Reading a cytochrome c surface, one mutation at a time

How does a small helical protein hold on to a surface that is part charged, part polar and part greasy, with no single deep pocket to fill? That is the problem this site poses. Acidic and basic side chains sit close together, small residues leave little to grip, and a stretch of helix offers backbone groups as well as side chains for hydrogen bonding. A binder has to match charges, satisfy polar groups and cover the modest nonpolar patches, all at once.

The target is a class I cytochrome c from Sulfuricurvum, a member of a family of electron-carrying heme proteins. The binder is an 83-residue minibinder. All the structures and binding changes described here are a computer model's predictions; none was measured.

Target sequence: MMKKLLVLSVLGVSALCAADGAKLFGAKCAECHGGDGKDVSISGKAIAGDAATLTKLVGYKNGSFGGEQKATMQGSIAGLSDDDLKAIAAHVGTLK

Starting binder sequence: QSEEEREEEAMEKLKRAVRVGARIFRERIENPKSHSVELAEAVRREFRRFLRKNDSPATREYAREAAREMERLFEEAVRKKLQ

Two binder helices do most of the work. On helix 1, Lys13, Arg16, Arg19 and Glu27 face the target's charged and polar groups, among them Glu31, Asp39, Ser41 and Lys28. On helix 2, Leu39, Val43 and Glu46 lie along target residues 69 to 74, while Phe50 covers Ile42. Each candidate below is built from the working design, the best predicted so far, and replaces it only if it is predicted to bind better.

What happens if two helix positions both become leucine, through K13L on helix 1 and F50L on helix 2? The pair is predicted to bind far worse, so Lys13 and Phe50 stay. Lys13 hydrogen-bonds to the backbone of target Ser41 and packs against Ser41 and Ile42; Phe50 also covers Ile42. The model does not place either leucine reliably. Losing lysine's charged amine and phenylalanine's ring probably both matter, but the pair cannot divide the blame.

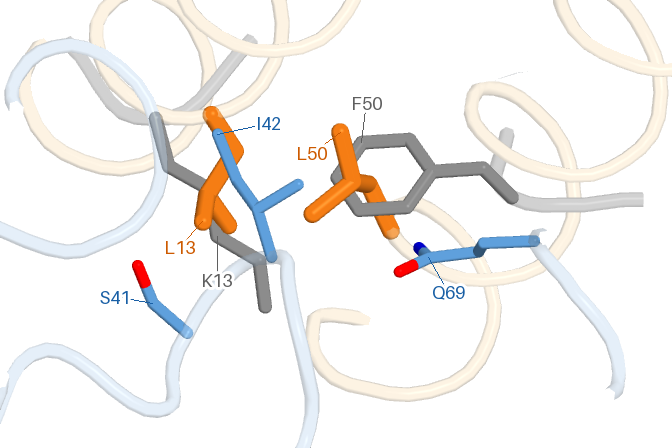
K13L and F50L laid onto the earlier pose, near target Ser41, Ile42 and Gln69, with the old side chains gray, the new ones orange and the target's residues blue. Here and below, any dashes link polar atoms that lie close in one sampled model; a bond that most other predictions lack is treated as absent in the text.

Arg23 sits near target Lys28, a like-charged neighbor. What if R23E reverses that charge while L39I reshapes a nonpolar contact on helix 2? Predicted affinity decreases greatly, and neither mutation is kept. Leu39 packs on target Ala71 and Gln74, and neither new side chain has a dependable modelled position. Glutamate should suit Lys28 on charge alone, so the known contacts do not explain the size of the loss.

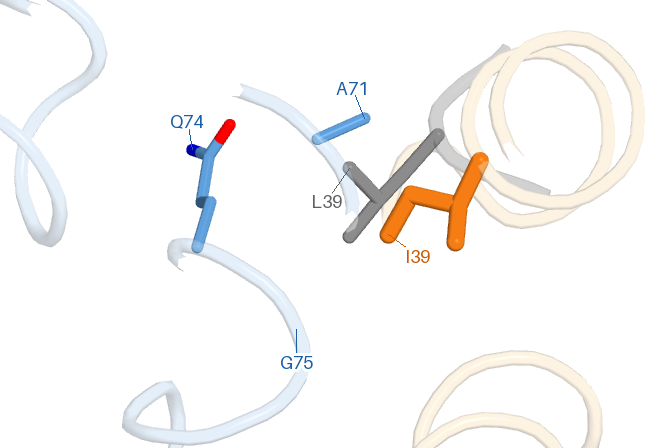
L39I laid onto the earlier pose, near target Ala71, Gln74 and Gly75.

Could a larger side chain at one helix 2 position offset a smaller one at another, with L39W and F50V together? This candidate comes out behind in the prediction, and the working design is unchanged. Tryptophan may be too bulky where leucine rests on Ala71 and Gln74, and valine offers less surface to Ile42 than phenylalanine does. Neither placement is certain, and the two effects cannot be separated.

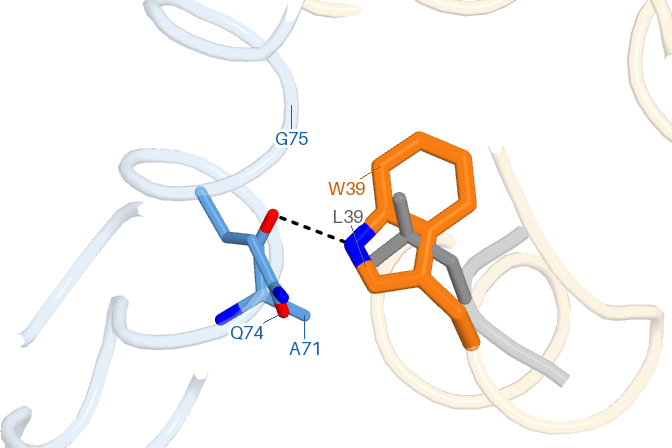
L39W near target Ala71, Gln74 and Gly75.

What does E46V do, swapping an acid in the middle of helix 2 for a small nonpolar side chain? On its own, it is predicted to bind far worse, and Glu46 remains. That glutamate hydrogen-bonds to the backbone of target Lys70, Ala71 and Thr72 and to the Thr72 side chain, besides packing on Gln69 and Ala71. Valine cannot hydrogen-bond through its side chain, which likely leaves those polar groups unsatisfied.

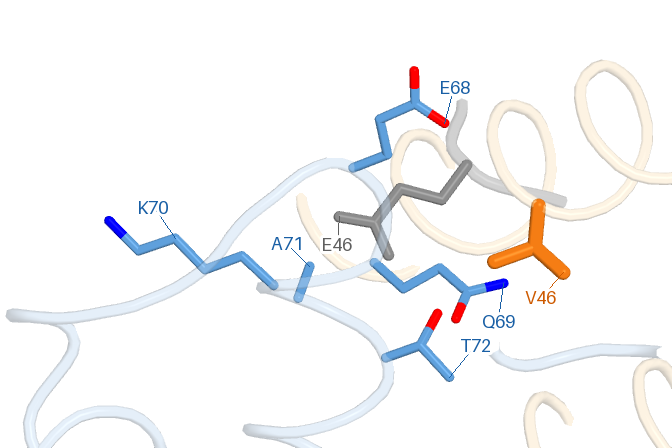
E46V laid onto the earlier pose, near target Glu68, Gln69, Lys70, Ala71 and Thr72.

Does the interface tolerate R19Q on helix 1 together with F50L on helix 2? The prediction puts this candidate far behind, so both original residues stay. Arg19 packs on target Glu31 and forms a salt bridge with it, whereas glutamine is polar but uncharged. Phe50's contact with Ile42 is altered too. Lost charge pairing is a reasonable suspect, though the new poses are unclear and the mutations came together.

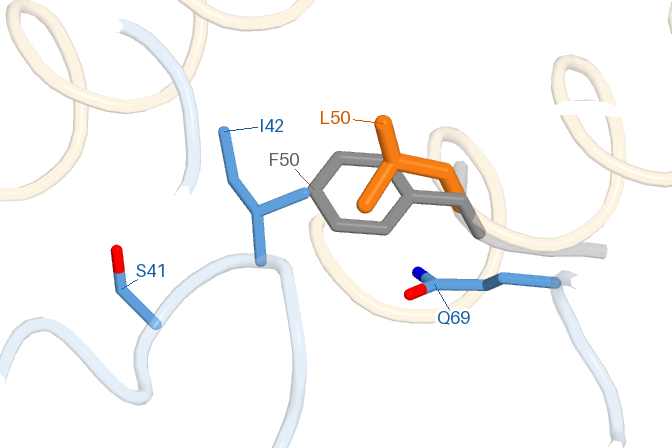
F50L laid onto the earlier pose, near target Ser41, Ile42 and Gln69.

Can an aromatic side chain stand in for lysine near the start of helix 1, as in K13Y? Predicted affinity decreases sharply, and Lys13 is retained. Lysine's hydrogen bond to the Ser41 backbone and its packing on Ser41 and Ile42 are the contacts at stake. Tyrosine is polar at its tip but lacks lysine's positive charge and flexible chain, a likely handicap here, although its own position is not modelled with confidence.

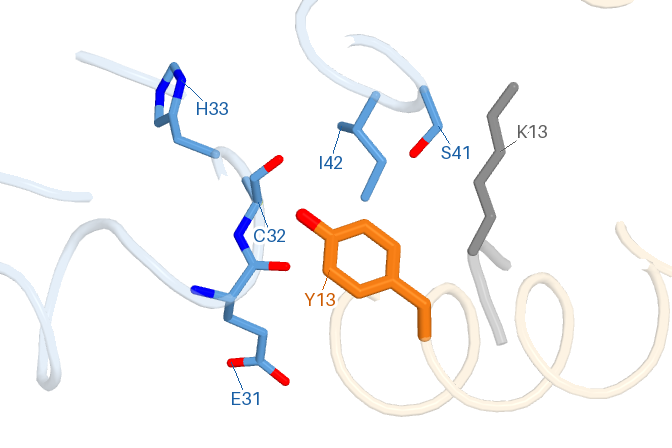
K13Y laid onto the earlier pose, near target Glu31, Cys32, His33, Ser41 and Ile42.

Gly21 faces the target from helix 1 without any steady contact. What if G21Y gives it a large side chain? The candidate is predicted to bind better, and Tyr21 is carried forward. It hydrogen-bonds to target Gln69 and packs on Thr72, probably because tyrosine supplies both a ring and a polar hydroxyl where glycine had neither. There are costs: Lys13 loses its packing on Ile42, Arg19 its packing on Glu31, and Glu27 its salt bridge with Lys28. Ala17 now packs on Ile42.

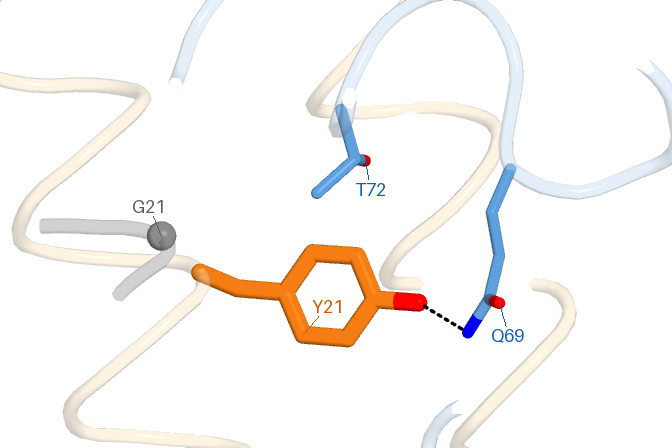
G21Y near target Gln69 and Thr72.

With Tyr21 in place, what do R19W and E27R do to the charges along helix 1? Together they come out behind in the prediction, and neither is adopted. Arg19 still has its salt bridge with target Glu31 in the working design, and neutral tryptophan cannot replace it. Glu27 has no steady contact at this stage, but an arginine there could repel nearby Lys28. Both new placements are uncertain, so this remains a guess about the pair.

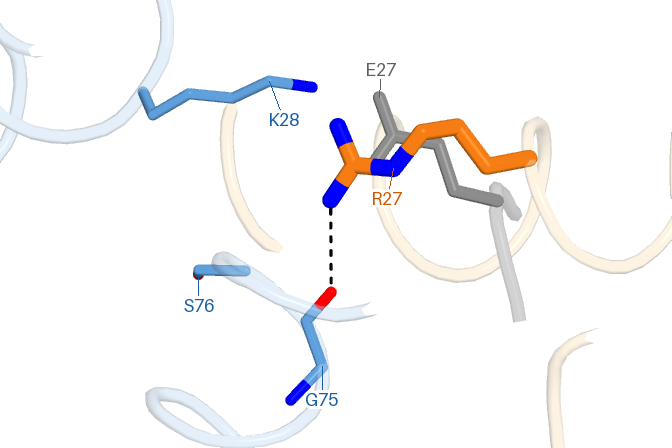
E27R near target Lys28, Gly75 and Ser76.

Is a shorter acid enough at position 46, when E46D is combined with D55P in a loop away from the steady contacts? This candidate is predicted to bind far worse, so Glu46 and Asp55 stay. Aspartate keeps the charge but is shorter, which may cost some of glutamate's hydrogen bonds to Lys70, Ala71 and Thr72. Proline may instead disturb the loop's shape. The model settles on neither, and the pair does not tell them apart.

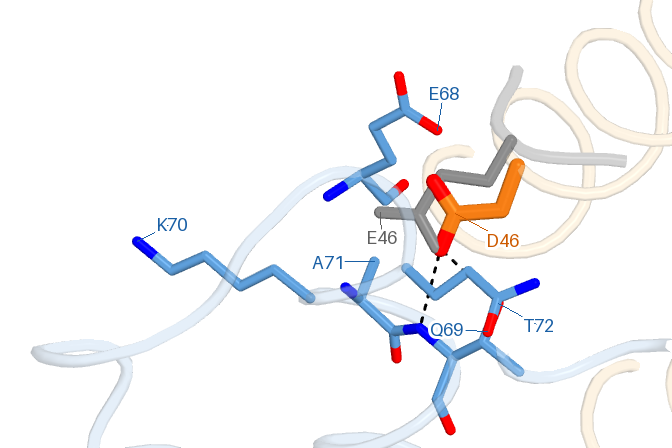
E46D near target Glu68, Gln69, Lys70, Ala71 and Thr72.

How much depends on Arg16 of helix 1, if R16S trims it to a small polar side chain? Predicted affinity decreases, and the arginine is kept. Arg16 has a salt bridge with target Asp39, hydrogen bonds to Ser41 and the Glu31 backbone, and packing on Glu31 and Ile42. Serine is too short and uncharged to repeat that set, the likeliest reason for the loss, even without a trusted pose for it.

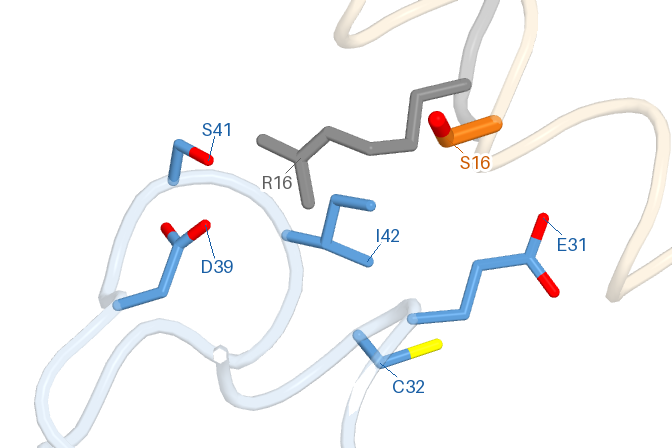
R16S near target Glu31, Cys32, Asp39, Ser41 and Ile42.

What if Arg16 becomes another nitrogen-bearing side chain, with R16H on helix 1 and E46D on helix 2? The pair falls far behind in the prediction, and the working design stands. Histidine is shorter than arginine and often uncharged, so it is a weaker partner for Asp39. Aspartate again shortens the acid facing Thr72. Neither new side chain is placed confidently, and the loss belongs to the combination.

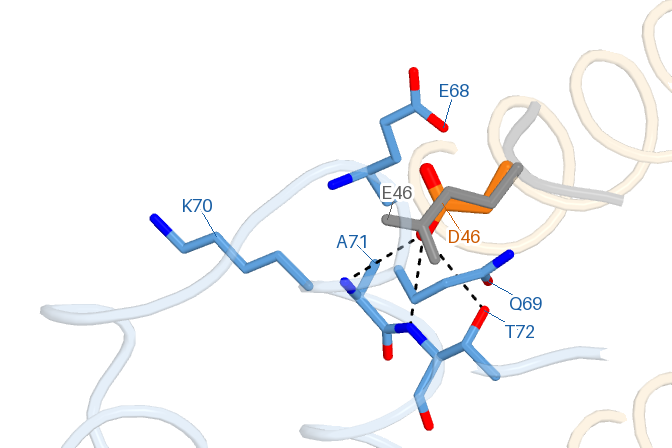
E46D near target Glu68, Gln69, Lys70, Ala71 and Thr72.

Does length matter more than polarity at position 46? E46M, tried alone, is a useful probe, since methionine is about as long as glutamate but has no charge. It is predicted to bind far worse, and Glu46 stays. Reach alone evidently does not compensate in the model. The probable loss is the acid's hydrogen bonding to Thr72 and the neighboring backbone, though methionine's actual contacts are unresolved.

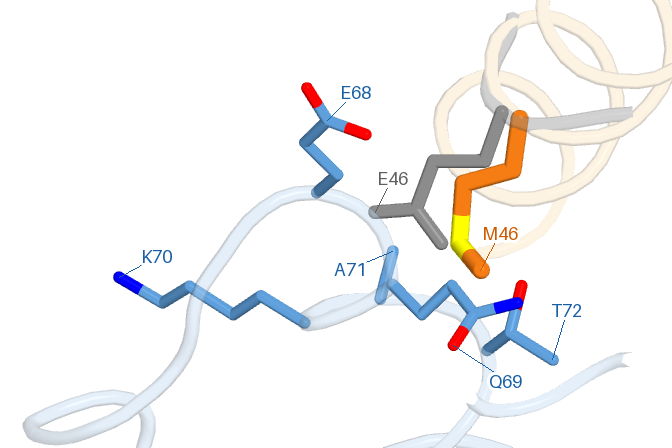
E46M laid onto the earlier pose, near target Glu68, Gln69, Lys70, Ala71 and Thr72.

Can aromatic rings replace two arginines on helix 1, through R16Y and R23F? The model predicts far weaker binding, and both arginines remain. Arg23 makes only slight contact with target Lys28 and Glu31, while Arg16 holds the salt bridge with Asp39 and several hydrogen bonds. Tyrosine's lack of positive charge is therefore the more obvious problem, but both rings are uncertainly placed and the mutations were not separated.

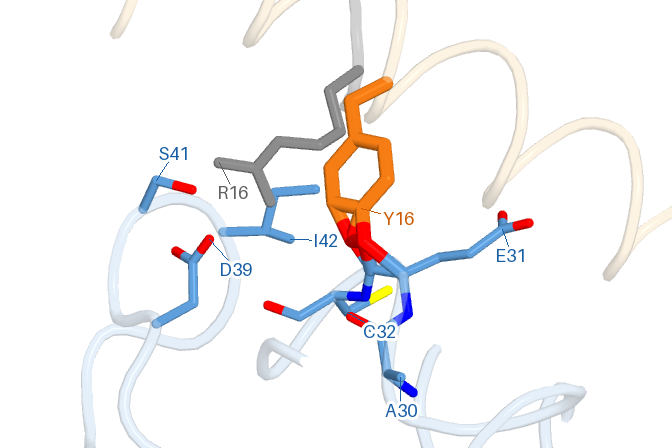
R16Y near target Ala30, Glu31, Cys32, Asp39, Ser41 and Ile42.

What follows if both helices lose a positive charge, through R16M on helix 1 and R49Q on helix 2? The candidate is predicted to bind worse, and neither mutation is carried forward. Methionine may still cover Ile42 but cannot pair with Asp39 as arginine does. Arg49 hydrogen-bonds to the backbone of target Glu68, and glutamine is shorter and uncharged. The resulting contacts are unclear, as is each mutation's share.

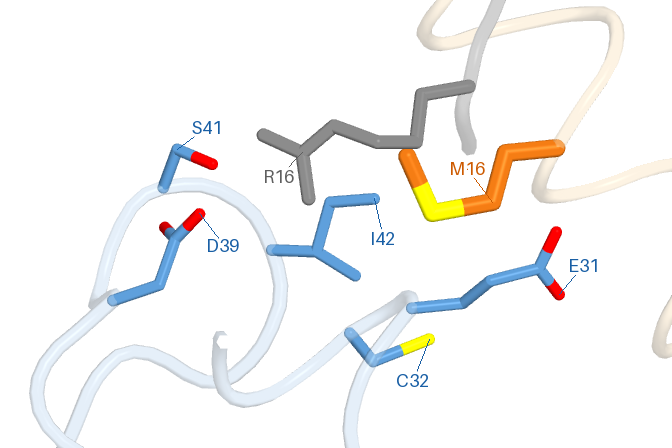
R16M near target Glu31, Cys32, Asp39, Ser41 and Ile42.

Would slightly smaller side chains fit better along helix 2, with L39V and E46D together? Here predicted affinity decreases by a large margin, so Leu39 and Glu46 stay. Valine offers less nonpolar surface to target Ala71 and Gln74, and aspartate has less reach than glutamate. Either reduction could contribute, but the model gives no firm position for either residue.

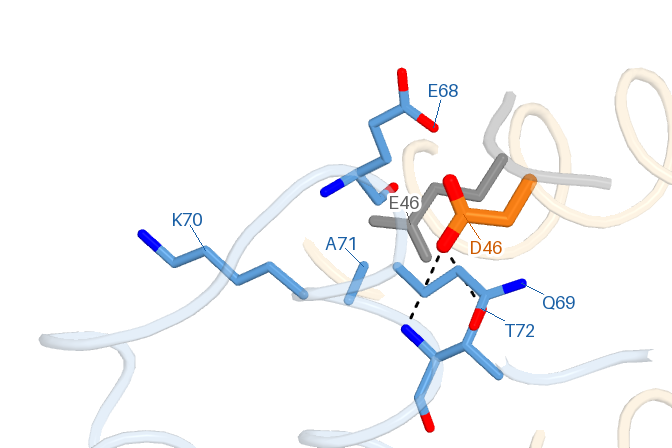
E46D near target Glu68, Gln69, Lys70, Ala71 and Thr72.

Arg28, toward the end of helix 1, only grazes target Gly75 and Ala78. What if R28F makes it aromatic while E46D shortens the acid on helix 2? The candidate is predicted to bind far better, and both mutations are carried forward. Phe28 packs on Gly75, where a nonpolar ring probably suits the small neighbor better than a charged chain. Asp46 keeps its hydrogen bonds to Thr72, side chain and backbone, but gives up those to Lys70 and Ala71. Tyr21 now hydrogen-bonds to Thr72 instead of Gln69, and Glu27 regains its salt bridge with Lys28. The pair shares the credit, since neither mutation was tried alone.

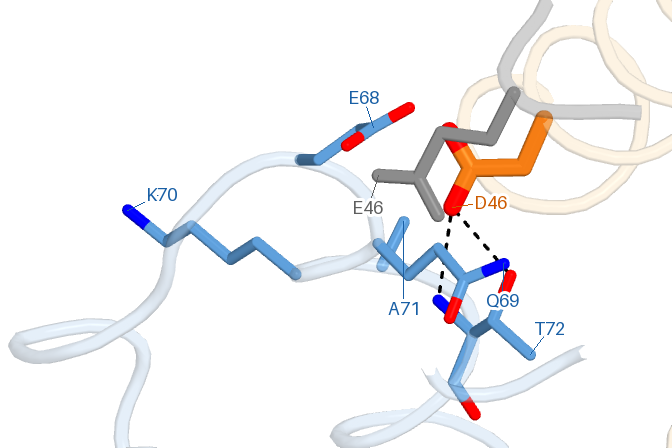
E46D near target Glu68, Gln69, Lys70, Ala71 and Thr72.

In this new working design, what do R19Q and R23K do on helix 1? They come out behind in the prediction, and both arginines stay. Lys23 gains a hydrogen bond to the backbone of target Ala27, but Gln19 makes only glancing contact with Glu31 where Arg19 had packing and a salt bridge. The lost ion pair plausibly outweighs the new hydrogen bond, though the pair does not prove it.

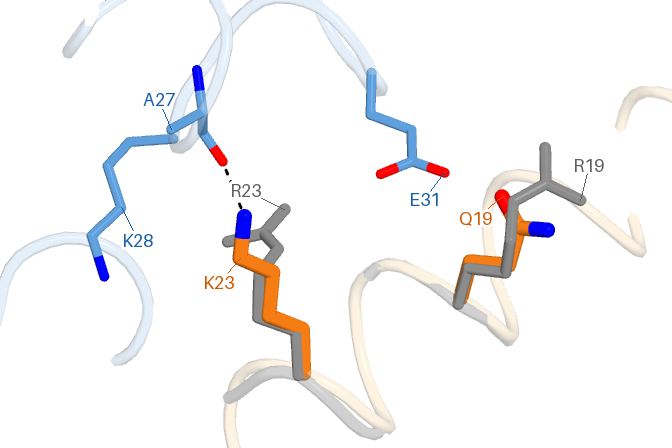
R23K and R19Q near target Ala27, Lys28 and Glu31.

Can added aromatic surface pay for lost polar contacts, with R23W on helix 1 and D46F on helix 2? This candidate is predicted to bind far worse, and neither mutation is kept. Both rings do find contacts: Trp23 packs on target Lys28 and Ser76, and Phe46 on Gln69, Lys70 and Ala71. But Asp46's hydrogen bonds to Thr72 are gone, as are Lys13's packing on Ile42, Ser34's on Ala78 and Leu39's on Ala71. More packing at these two positions is apparently a poor trade.

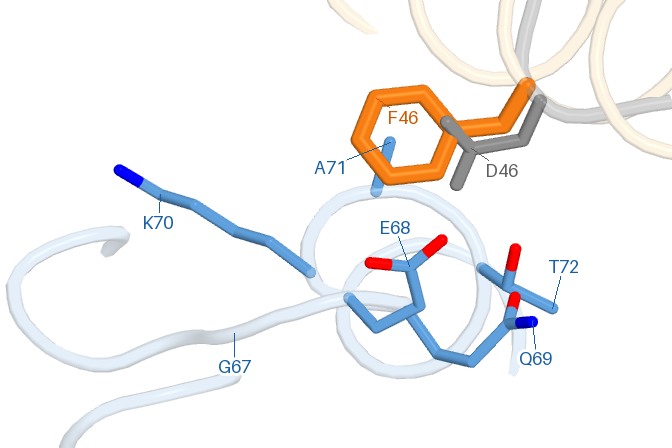
D46F near target Gly67, Glu68, Gln69, Lys70, Ala71 and Thr72.

The best design overall is therefore the one carrying G21Y, R28F and E46D, predicted to bind far better than the starting sequence.

Final binder sequence: QSEEEREEEAMEKLKRAVRVYARIFREFIENPKSHSVELAEAVRRDFRRFLRKNDSPATREYAREAAREMERLFEEAVRKKLQ

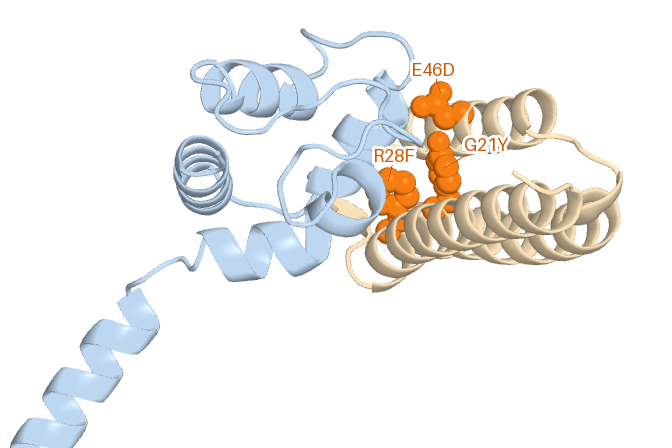
The whole final complex, with the target pale blue, the binder pale orange and the side chains that differ from the start shown as orange spheres.

What does this target want from a binder? The predictions favor positive charge on the part of helix 1 that faces Glu31, Asp39 and Ser41. Arg16 has the clearest case, since serine alone lowers predicted affinity and no other replacement helps in combination. Lys13 is similar, with tyrosine alone strongly disfavored. Arg19 looks valuable for pairing with Glu31, but it was only ever changed alongside other residues.

Position 46 calls for an acid that can hydrogen-bond around Thr72. Valine and methionine each fail there on their own in the model, and phenylalanine fares badly in a pair. Aspartate appears in the best design beside Phe28 but in losing candidates with other partners, so its own value is unsettled.

Aromatic side chains are favored where they fill a gap: clearly at position 21, where tyrosine can both pack and hydrogen-bond, and probably at 28, beside Gly75. Leu39 and Phe50 are best left as they are, because every candidate that altered them is predicted to bind worse, always with a second mutation present. Position 23 is harder to read, as all its replacements were also paired. The broad advice is to add nonpolar surface where contact is missing, and to avoid buying it with the charges and hydrogen bonds already in place.